The target was a GIY-YIG nuclease family protein: MPIYFTYLLECSDGSYYAGWTSDPDRRLAEHRRGQGSRYTRSRRPLRLVYTAPYATRSEAMKAERALKRLSHAQKRSLAETQELNS

The starting antibody Fv (H: and L: mark its sequentially numbered heavy and light chains; target residues have no prefix): VH: QVQLQQPGAELVKPGASVKLSCKASGYYSTGIKTNWVKQRPGQGLEWIGNVRPDASKINYNEKFKNKATLTVDTSSSTAYMQLSSLTSDDSAFYYCVRSDYIFLYYWGQGTLVTVSA VL: EIVMTQAAPSVPVTPGESVSISCRSSKSLYIIILGFLLNWFLQRPGQSPQLLIYRASSRQSGVPDRFSGSGSETAFTLRTSRVEAEDVGVYYCMQSSESIRTFGSGTKLELK

Computed backbone of the complex, before any changes:
């Protein structure tokens, strides 16, 4: 069943990368191989720290935009909440 | 497609321990957890705890912290729950449930544990 | 621990009726970006529970569109229109806003 996701990646420099995908595991592997984005190629992606499912691509993209507007502290707080709740 | 295999029943004596298994078939993901849920016959659902596939994080409901121990064998894609010091209150169905991110969506068929002298 | 309350232990229905089942939480279930992490399950007789609604109002794939969820903060409702015989069973709400998940006590939907 197709489902769309938004996600945060934790990188080795302590930053967070926000994106959307139809397959979080495949996308993490792409980022780790340097095939994900220019941002993560210059940083060492460590792990997915946040994911959320959406029924449509449009909803996932809207959620991604909201996620990108969060401060670093807000992204960290959300990732910590997901770790506890997922 | 993910399937969770649990033994159908376990008959155990009071005071003993039992180790329940939950074998997953299909792909594992680092974002997927194995949850355990208790249901006494004719009663409601109680969440026991969950564990990551790599065993790096284990969460327990406080009520079950001294009753249940969750482990994972990553090489065989099998999660385990050990129940200790069994009493008749532990007689119940125990479900393993694969969660994906924020909800419990793949349920095993459950193992009926019967504690009888 | 968040306490989940389903005040009605059972709801009698006639096939074709619309019905609502209520669930309340002892504290807000809101999580930034994610919304209200309130889930609904149906357990039909002799079966494992099945997810119907997640995130308060999102319907799981394969669930008929006659099921809908609504609510916010601490008060949530599952509605099913044109009840069918296959809708009989026990409905549970569950919060996933905290690491320790908790279920409501269940509401049994019974044919009159």
């Amino acid at each position: 069943m197709p489902i769309y996701f938004t996600y945060l990646l934790e990188c080795s420099d302590g930053s967070y990368y926000a994106g959307w995908t139809s397959d979080p595991d495949r996308r993490l592997a792409e980022h780790r191989r340097g095939q994900g984005s220019r941002y993560t190629r210059s940083r060492r992606p460590l792990r997915l720290v946040y994911t959320a499912p959406y029924a449509t691509r449009s909803e996932a993209m809207k959620a991604e935009r909201a996620l990108k507007r969060l401060s670093h502290a807000q992204k960290r707080s959300l990732a910590e909440t997901q770790e506890l709740n997922s | 497609q993910v399937q969770l295999q649990q033994p159908g029943a376990e008959l155990v004596k009071p005071g003993a321990s039992v180790k329940l298994s939950c074998k997953a078939s299909g792909y594992y993901s680092t974002g997927i957890k194995t949850n355990w849920v208790k249901q006494r016959p004719g009663q409601g659902l109680e969440w026991i705890g969950n564990v990551r596939p790599d065993a790096s994080k284990i969460n327990y409901n406080e009520k079950f912290k001294n009753k249940a121990t969750l482990t994972v064998d990553t090489s065989s894609s099998t999660a385990y729950m050990q129940l200790s010091s069994l009493t008749s209150d532990d007689s119940a169905f125990y479900y393993c449930v694969r969660s994906d991110y924020i909800f419990l969506y793949y349920w095993g068929q459950g193992t009926l544990v019967t504690v009888s002298a | 621990e968040i306490v989940m309350t389903q005040a009605a232990p059972s709801v009698p229905v006639t096939p074709g009726e619309s019905v609502s089942i209520s669930c309340r939480s002892s504290k807000s279930l809101y999580i930034i970006i994610l919304g209200f992490l309130l889930n609904w399950f149906l357990q039909r007789p002799g079966q494992s529970p099945q997810l119907l609604i997640y995130r308060a109002s999102s319907r799981q794939s394969g669930v008929p569109d006659r099921f809908s969820g609504s609510g916010s903060e601490t008060a949530f409702t599952l509605r099913t229109s044109r009840v069918e015989a296959e809708d009989v069973g026990v409905y549970y709400c569950m919060q996933s806003s905290e690491s320790i998940r908790t279920f409501g006590s269940g509401t049994k939907l019974e044919l009159k």

All structures and effects here came from comparing computed models of the interface, and none was measured.

The first variant was L:I32F in CDR-L1, where the isoleucine rested against L78 on a target helix. The substitution was predicted to be deleterious, so the starting design was kept. The variant could not be placed reliably on the target, which left no contacts to explain the loss.

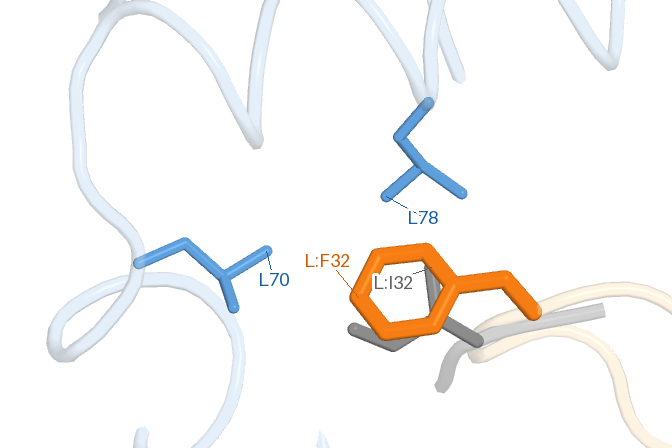
L:I32F near L70 and L78, with the old side chain in gray, the new one in orange and target residues in blue. Dashes in these pictures mark polar contacts in a single prediction; the text goes by what most predictions agree on, which may be fewer bonds.

Next door, L:I33T changed an isoleucine that sat in a hydrophobic patch formed by A66, L67, L70 and L78. The calculation disfavored it. The binding geometry became uncertain, but a plausible reason is that threonine offers less nonpolar surface and brings a hydroxyl among side chains that cannot hydrogen-bond to it.

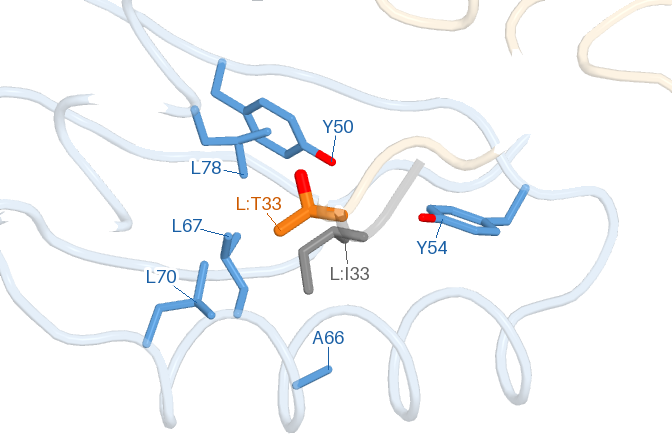
L:I33T laid onto the earlier design's pose, with A66, L67, L70 and L78 nearby.

In CDR-H3, H:D100F replaced an aspartate that only grazed F5. This was predicted to be beneficial, and the variant became the best design so far. The new ring lay against the strand residues F5 and T51, and H:I102 picked up a contact with N85. An aromatic side chain probably suited this surface better than a carboxylate, which is costly to pull out of water without a polar partner.

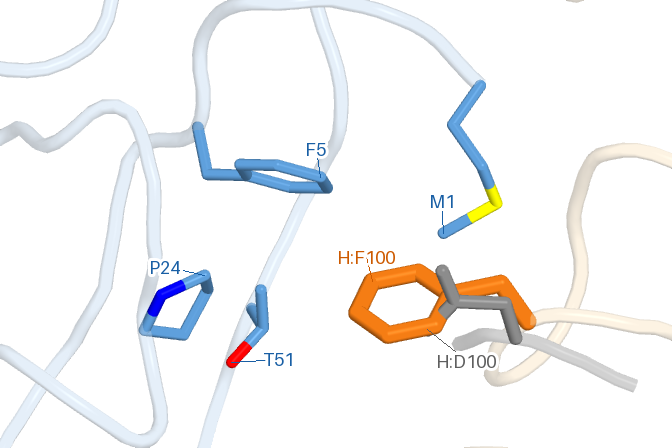
H:D100F with M1, F5, P24 and T51.

On that background, H:K33D/H:L104E/L:S97E introduced three acidic residues. H:K33 in CDR-H1 had touched and hydrogen-bonded to the terminal S86, H:L104 in CDR-H3 had contacted P2 and P53, and the backbone of L:S97 in CDR-L3 had hydrogen-bonded to N85. The result was a predicted loss. H:D33 merely brushed L84, H:E104 kept only P53, and L:E97 had no stable partner. The salt bridge from H:R52 to E83 also disappeared, although CDR-L1 gained contacts with L70 and L78. Extra negative charge near E83 and the target's C-terminus may have been unfavorable, but no single substitution could be blamed.

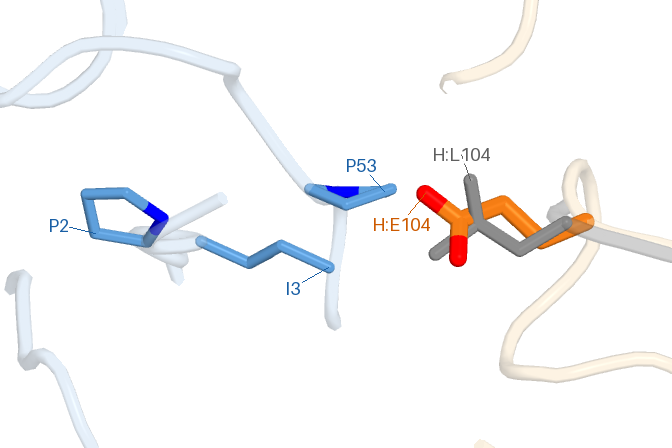
H:L104E with P2, I3 and P53.

L:R101Y exchanged a CDR-L3 arginine that hydrogen-bonded to the backbone of N85. It was predicted to be damaging. The tyrosine found no lasting contact, and the hydrogen bonds from L:S97 to N85 and from H:K57 to the E83 backbone were lost too. The long, flexible arginine likely helped hold the target's C-terminal stretch where its neighbors could reach it.

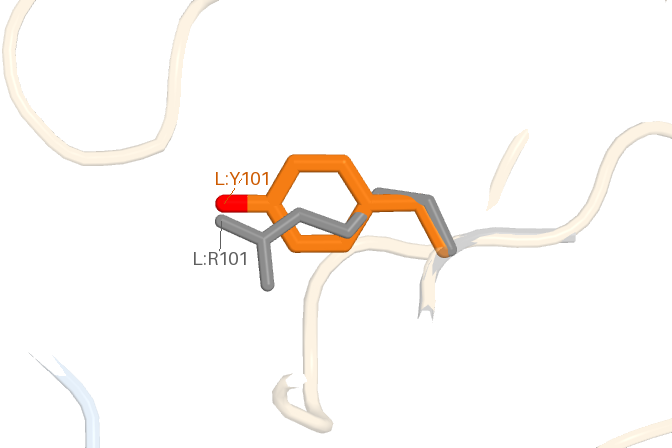
L:R101Y, with the old binder laid onto the new pose.

Back in CDR-H3, H:Y101T shortened a tyrosine that leaned on both T51 in a strand and Q82 in a helix. This variant was disfavored by the calculation. Threonine only skimmed T51, P53 and Q82, while H:F100 lost T51 and H:I102 lost S86. It seemed too small to fill the space between strand and helix.

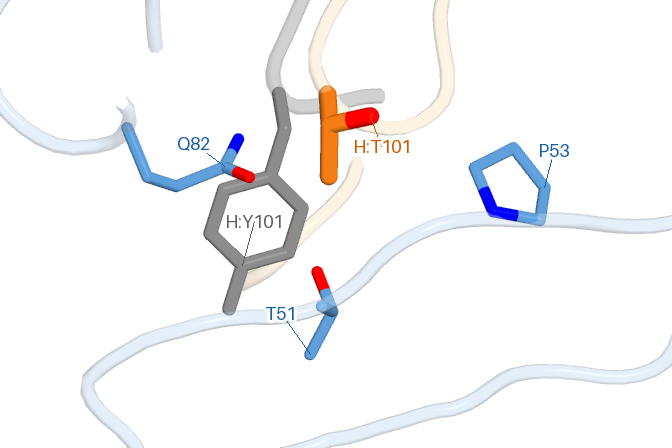
H:Y101T with T51, P53 and Q82.

L:I33L swapped the isoleucine facing A66, L67, L70 and L78 for its isomer. A large loss was predicted. No dependable arrangement of the complex emerged, so contacts could not account for it. Since the two residues are similarly hydrophobic and equal in size, side-chain shape presumably mattered, either for fitting the patch or for the conformation of the loop.

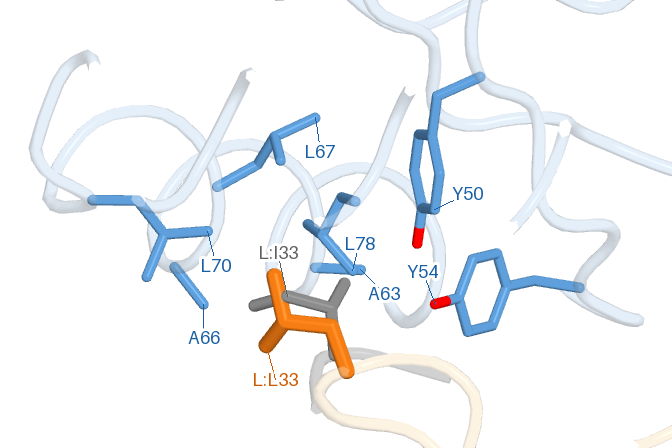
L:I33L among Y50, Y54, A63, A66, L67, L70 and L78.

H:Y101S put serine in place of the ring that spanned T51 and Q82. The substitution was predicted to be deleterious. Serine did hydrogen-bond to Q82 and the T51 backbone, and L:Y54 gained a bond to the A55 backbone. However, H:I102 came away from N85 and S86, and H:F103 from A52. The new hydrogen bonds apparently did not repay the packing lost along CDR-H3, which fitted the threonine result.

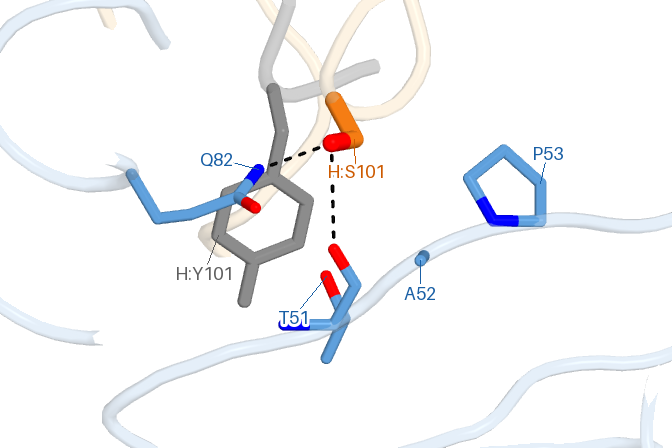
H:Y101S with T51, A52, P53 and Q82.

In CDR-H1, H:Y28F removed the hydroxyl from a tyrosine in marginal contact with D25. The calculation disfavored the change. Phenylalanine had no consistent contact with the target, while H:R52 gained a hydrogen bond to S86 and H:L104 reached I3. These contacts did not clearly explain the outcome.

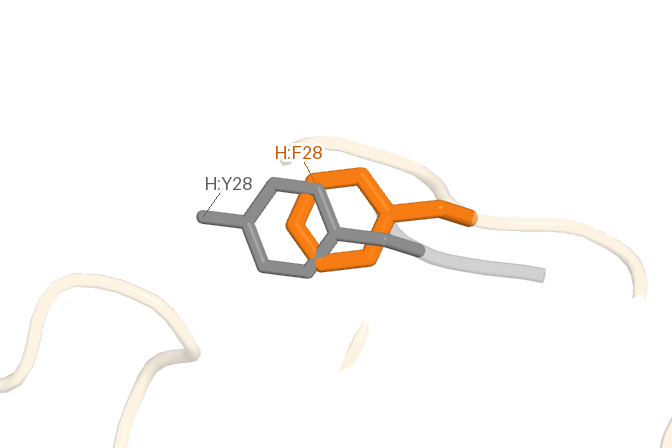
Close-up of H:Y28F.

H:R52L replaced the CDR-H2 arginine that formed a salt bridge with E83. A predicted loss followed. Leucine did not engage the target, and CDR-H3 gave up contacts at H:F100 (T51), H:Y101 (Q82) and H:I102 (S86). The charge pair probably helped position the target's C-terminal helix, something a shorter, neutral side chain could not do.

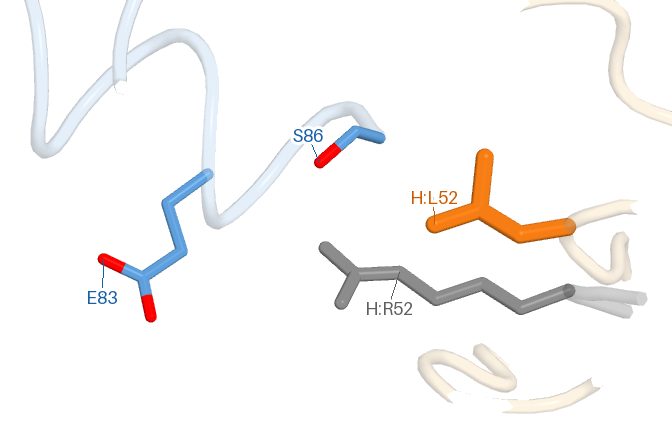
H:R52L with E83 and S86.

L:S97D altered a serine that bonded to N85 through its own backbone. It was predicted to be damaging. The hydrogen bond survived, so the contacts gave no explanation. Glutamate here had also been part of a disfavored variant, which suggested, without proving, that negative charge was unwelcome.

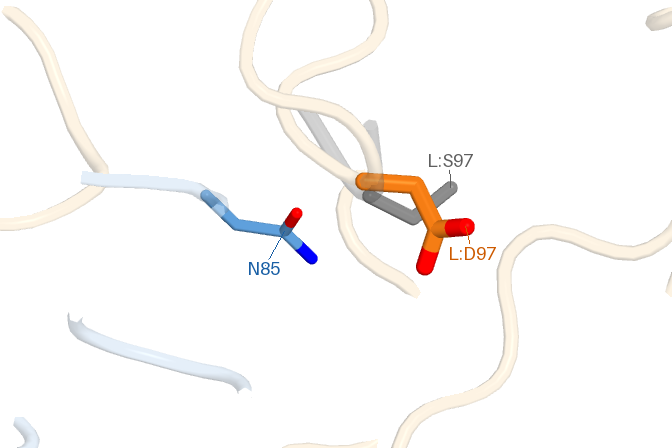
L:S97D beside N85.

H:L104V trimmed the leucine lying against P2 and P53. Relative to the best design so far, this was a predicted loss. Valine retained P2 but not P53, and the contacts of H:F100 with T51 and of L:S99 with N85 went as well. Leucine's combination of reach and nonpolar character likely fitted better.

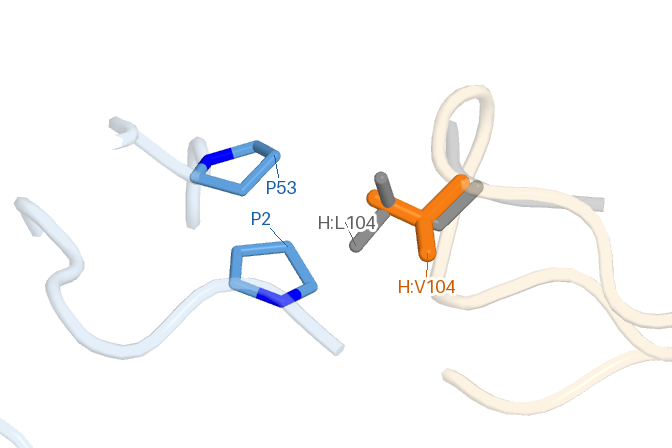
H:L104V with P2 and P53.

H:K33Y/L:I32F/L:I33F placed aromatic rings at three sites. The lysine had hydrogen-bonded to S86, L:I32 had lightly touched L70 and L78, and L:I33 had occupied the hydrophobic patch. The calculation strongly favored this variant, and it became the best design so far, with H:D100F retained.

H:Y33 rested on S86 without the hydrogen bond, L:F32 met L70, and L:F33 covered A66, L67, L70 and L78. In addition, L:L34 reached L78 and H:L104 reached F5. Larger rings may have filled the patch more completely, but the credit could not be divided among the three. L:I32F had been disfavored alone in the starting design, so either its effect depended on context or the other substitutions outweighed it.

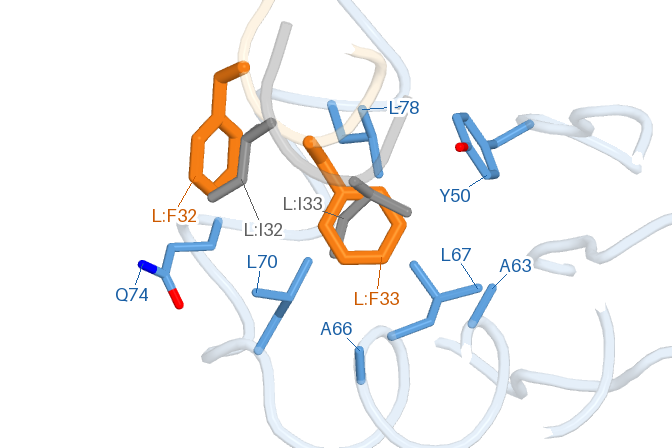
L:I33F and L:I32F with Y50, A63, A66, L67, L70, Q74 and L78.

From there, H:I102W enlarged a CDR-H3 residue that contacted N85 and S86. It was predicted to be advantageous and was carried forward into the best design so far. Tryptophan lay along T81, Q82 and N85, while H:Y101 took up contact with S86. The broad indole probably gained by covering about a turn of the helix, where isoleucine had reached only its end.

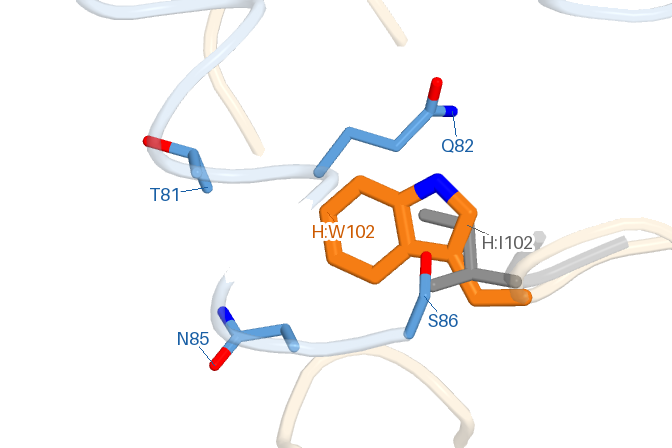
H:I102W with T81, Q82, N85 and S86.

H:F103T/L:F33I/L:E98D changed a CDR-H3 ring on A52 and P53, returned the residue in the hydrophobic patch to isoleucine, and shortened a CDR-L3 glutamate at the fringe of N85. The combination was predicted to be strongly deleterious. The modelled complex was too uncertain for its contacts to be read. Removing aromatic surface from separate parts of the interface was a plausible cause, though the individual effects remained unresolved.

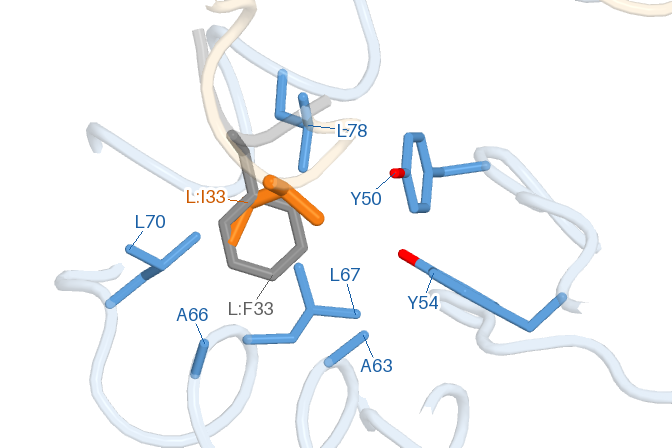
L:F33I among Y50, Y54, A63, A66, L67, L70 and L78.

In H:Y101G/L:F32L/L:F33V, the outgoing tyrosine had contacted T51, Q82 and S86, L:F32 had met L70 and Q74, and L:F33 had covered the hydrophobic patch. This gave a large predicted loss. Glycine kept only a faint contact with S86, L:L32 held L70 but not Q74, and L:V33 reached L67 and L78 but not A66 or L70. Framework residue L:Y54 also left P53, while L:S99 gained a backbone hydrogen bond to N85. Each smaller residue covered less of the target, and together they likely left the interface underpacked.

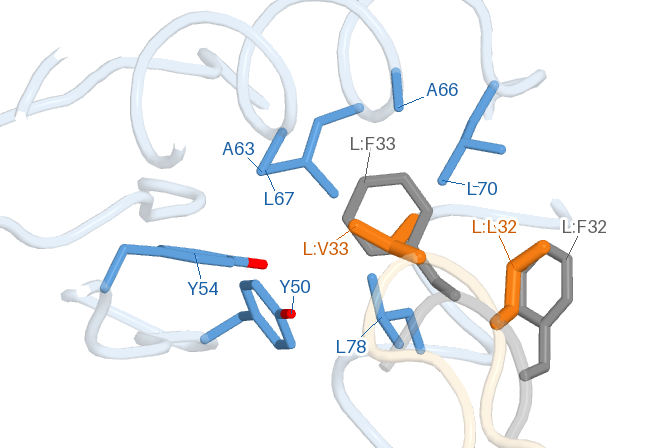
L:F33V and L:F32L, with nearby residues including A66, L67, L70 and L78.

H:L104F/L:R59N/L:S99F involved a leucine now resting on I3 and P53, a CDR-L2 arginine just within reach of A55, and a CDR-L3 serine against N85. The calculation strongly disfavored it. H:F104 had no persistent contact, L:N59 remained marginal at A55, and L:F99 only grazed L84 and N85. The H:R52 salt bridge was lost, as were the hydrogen bonds from H:K57 and H:N59 to the backbone of L84 and S86, although H:T30 gained one to D25. The new rings may have fitted poorly and shifted the binder, but their effects were not tested separately.

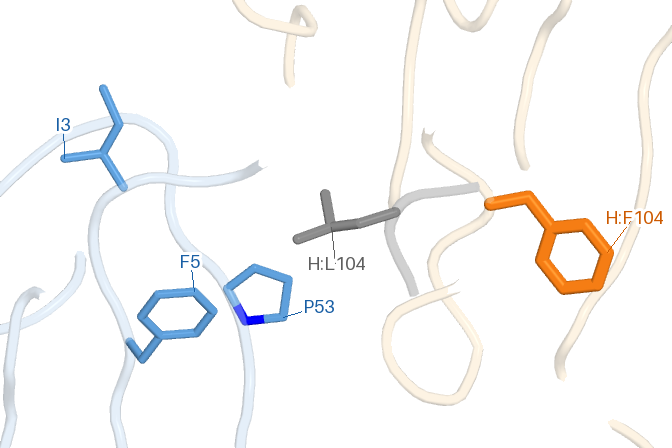
H:L104F with I3, F5 and P53.

The best design overall carried H:K33Y/H:D100F/H:I102W/L:I32F/L:I33F, a large predicted gain over the start, with a confidently modelled interface: VH: QVQLQQPGAELVKPGASVKLSCKASGYYSTGIYTNWVKQRPGQGLEWIGNVRPDASKINYNEKFKNKATLTVDTSSSTAYMQLSSLTSDDSAFYYCVRSFYWFLYYWGQGTLVTVSA VL: EIVMTQAAPSVPVTPGESVSISCRSSKSLYIFFLGFLLNWFLQRPGQSPQLLIYRASSRQSGVPDRFSGSGSETAFTLRTSRVEAEDVGVYYCMQSSESIRTFGSGTKLELK

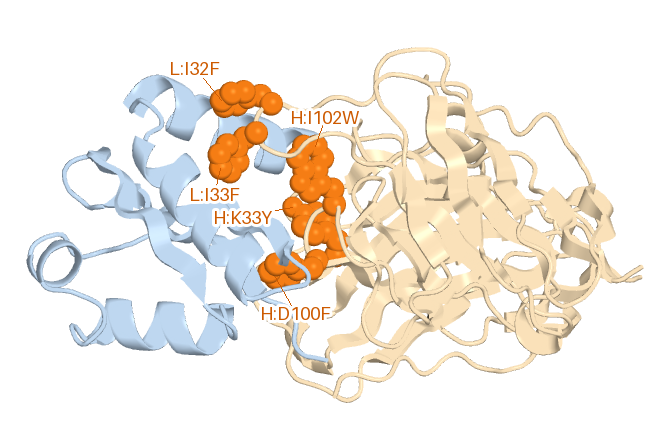
The whole final complex, with the target in pale blue, the binder in pale orange and side chains that differ from the start as orange spheres.

Taken together, the predictions favored aromatic coverage of the target's helices and strands. In CDR-L1, that meant L:F33 on A66, L67, L70 and L78, with L:F32 beside it, a pair favored in combination with H:Y33 on S86. In CDR-H3, it meant H:F100 on F5 and T51, H:Y101 between T51 and Q82, H:W102 along the C-terminal helix and H:F103 on A52 and P53, followed by a medium-sized leucine at H:104. Around the target's C-terminus they favored keeping the arginines, H:R52 for the charge of E83 and L:R101 for the backbone of N85.

The predictions argued against shrinking H:Y101, even in exchange for hydrogen bonds, against threonine or leucine at L:33, and against adding acidic residues near the target's C-terminus. Aromatic bulk was not favored everywhere: the rings in the favored variants all had target surface to lie against.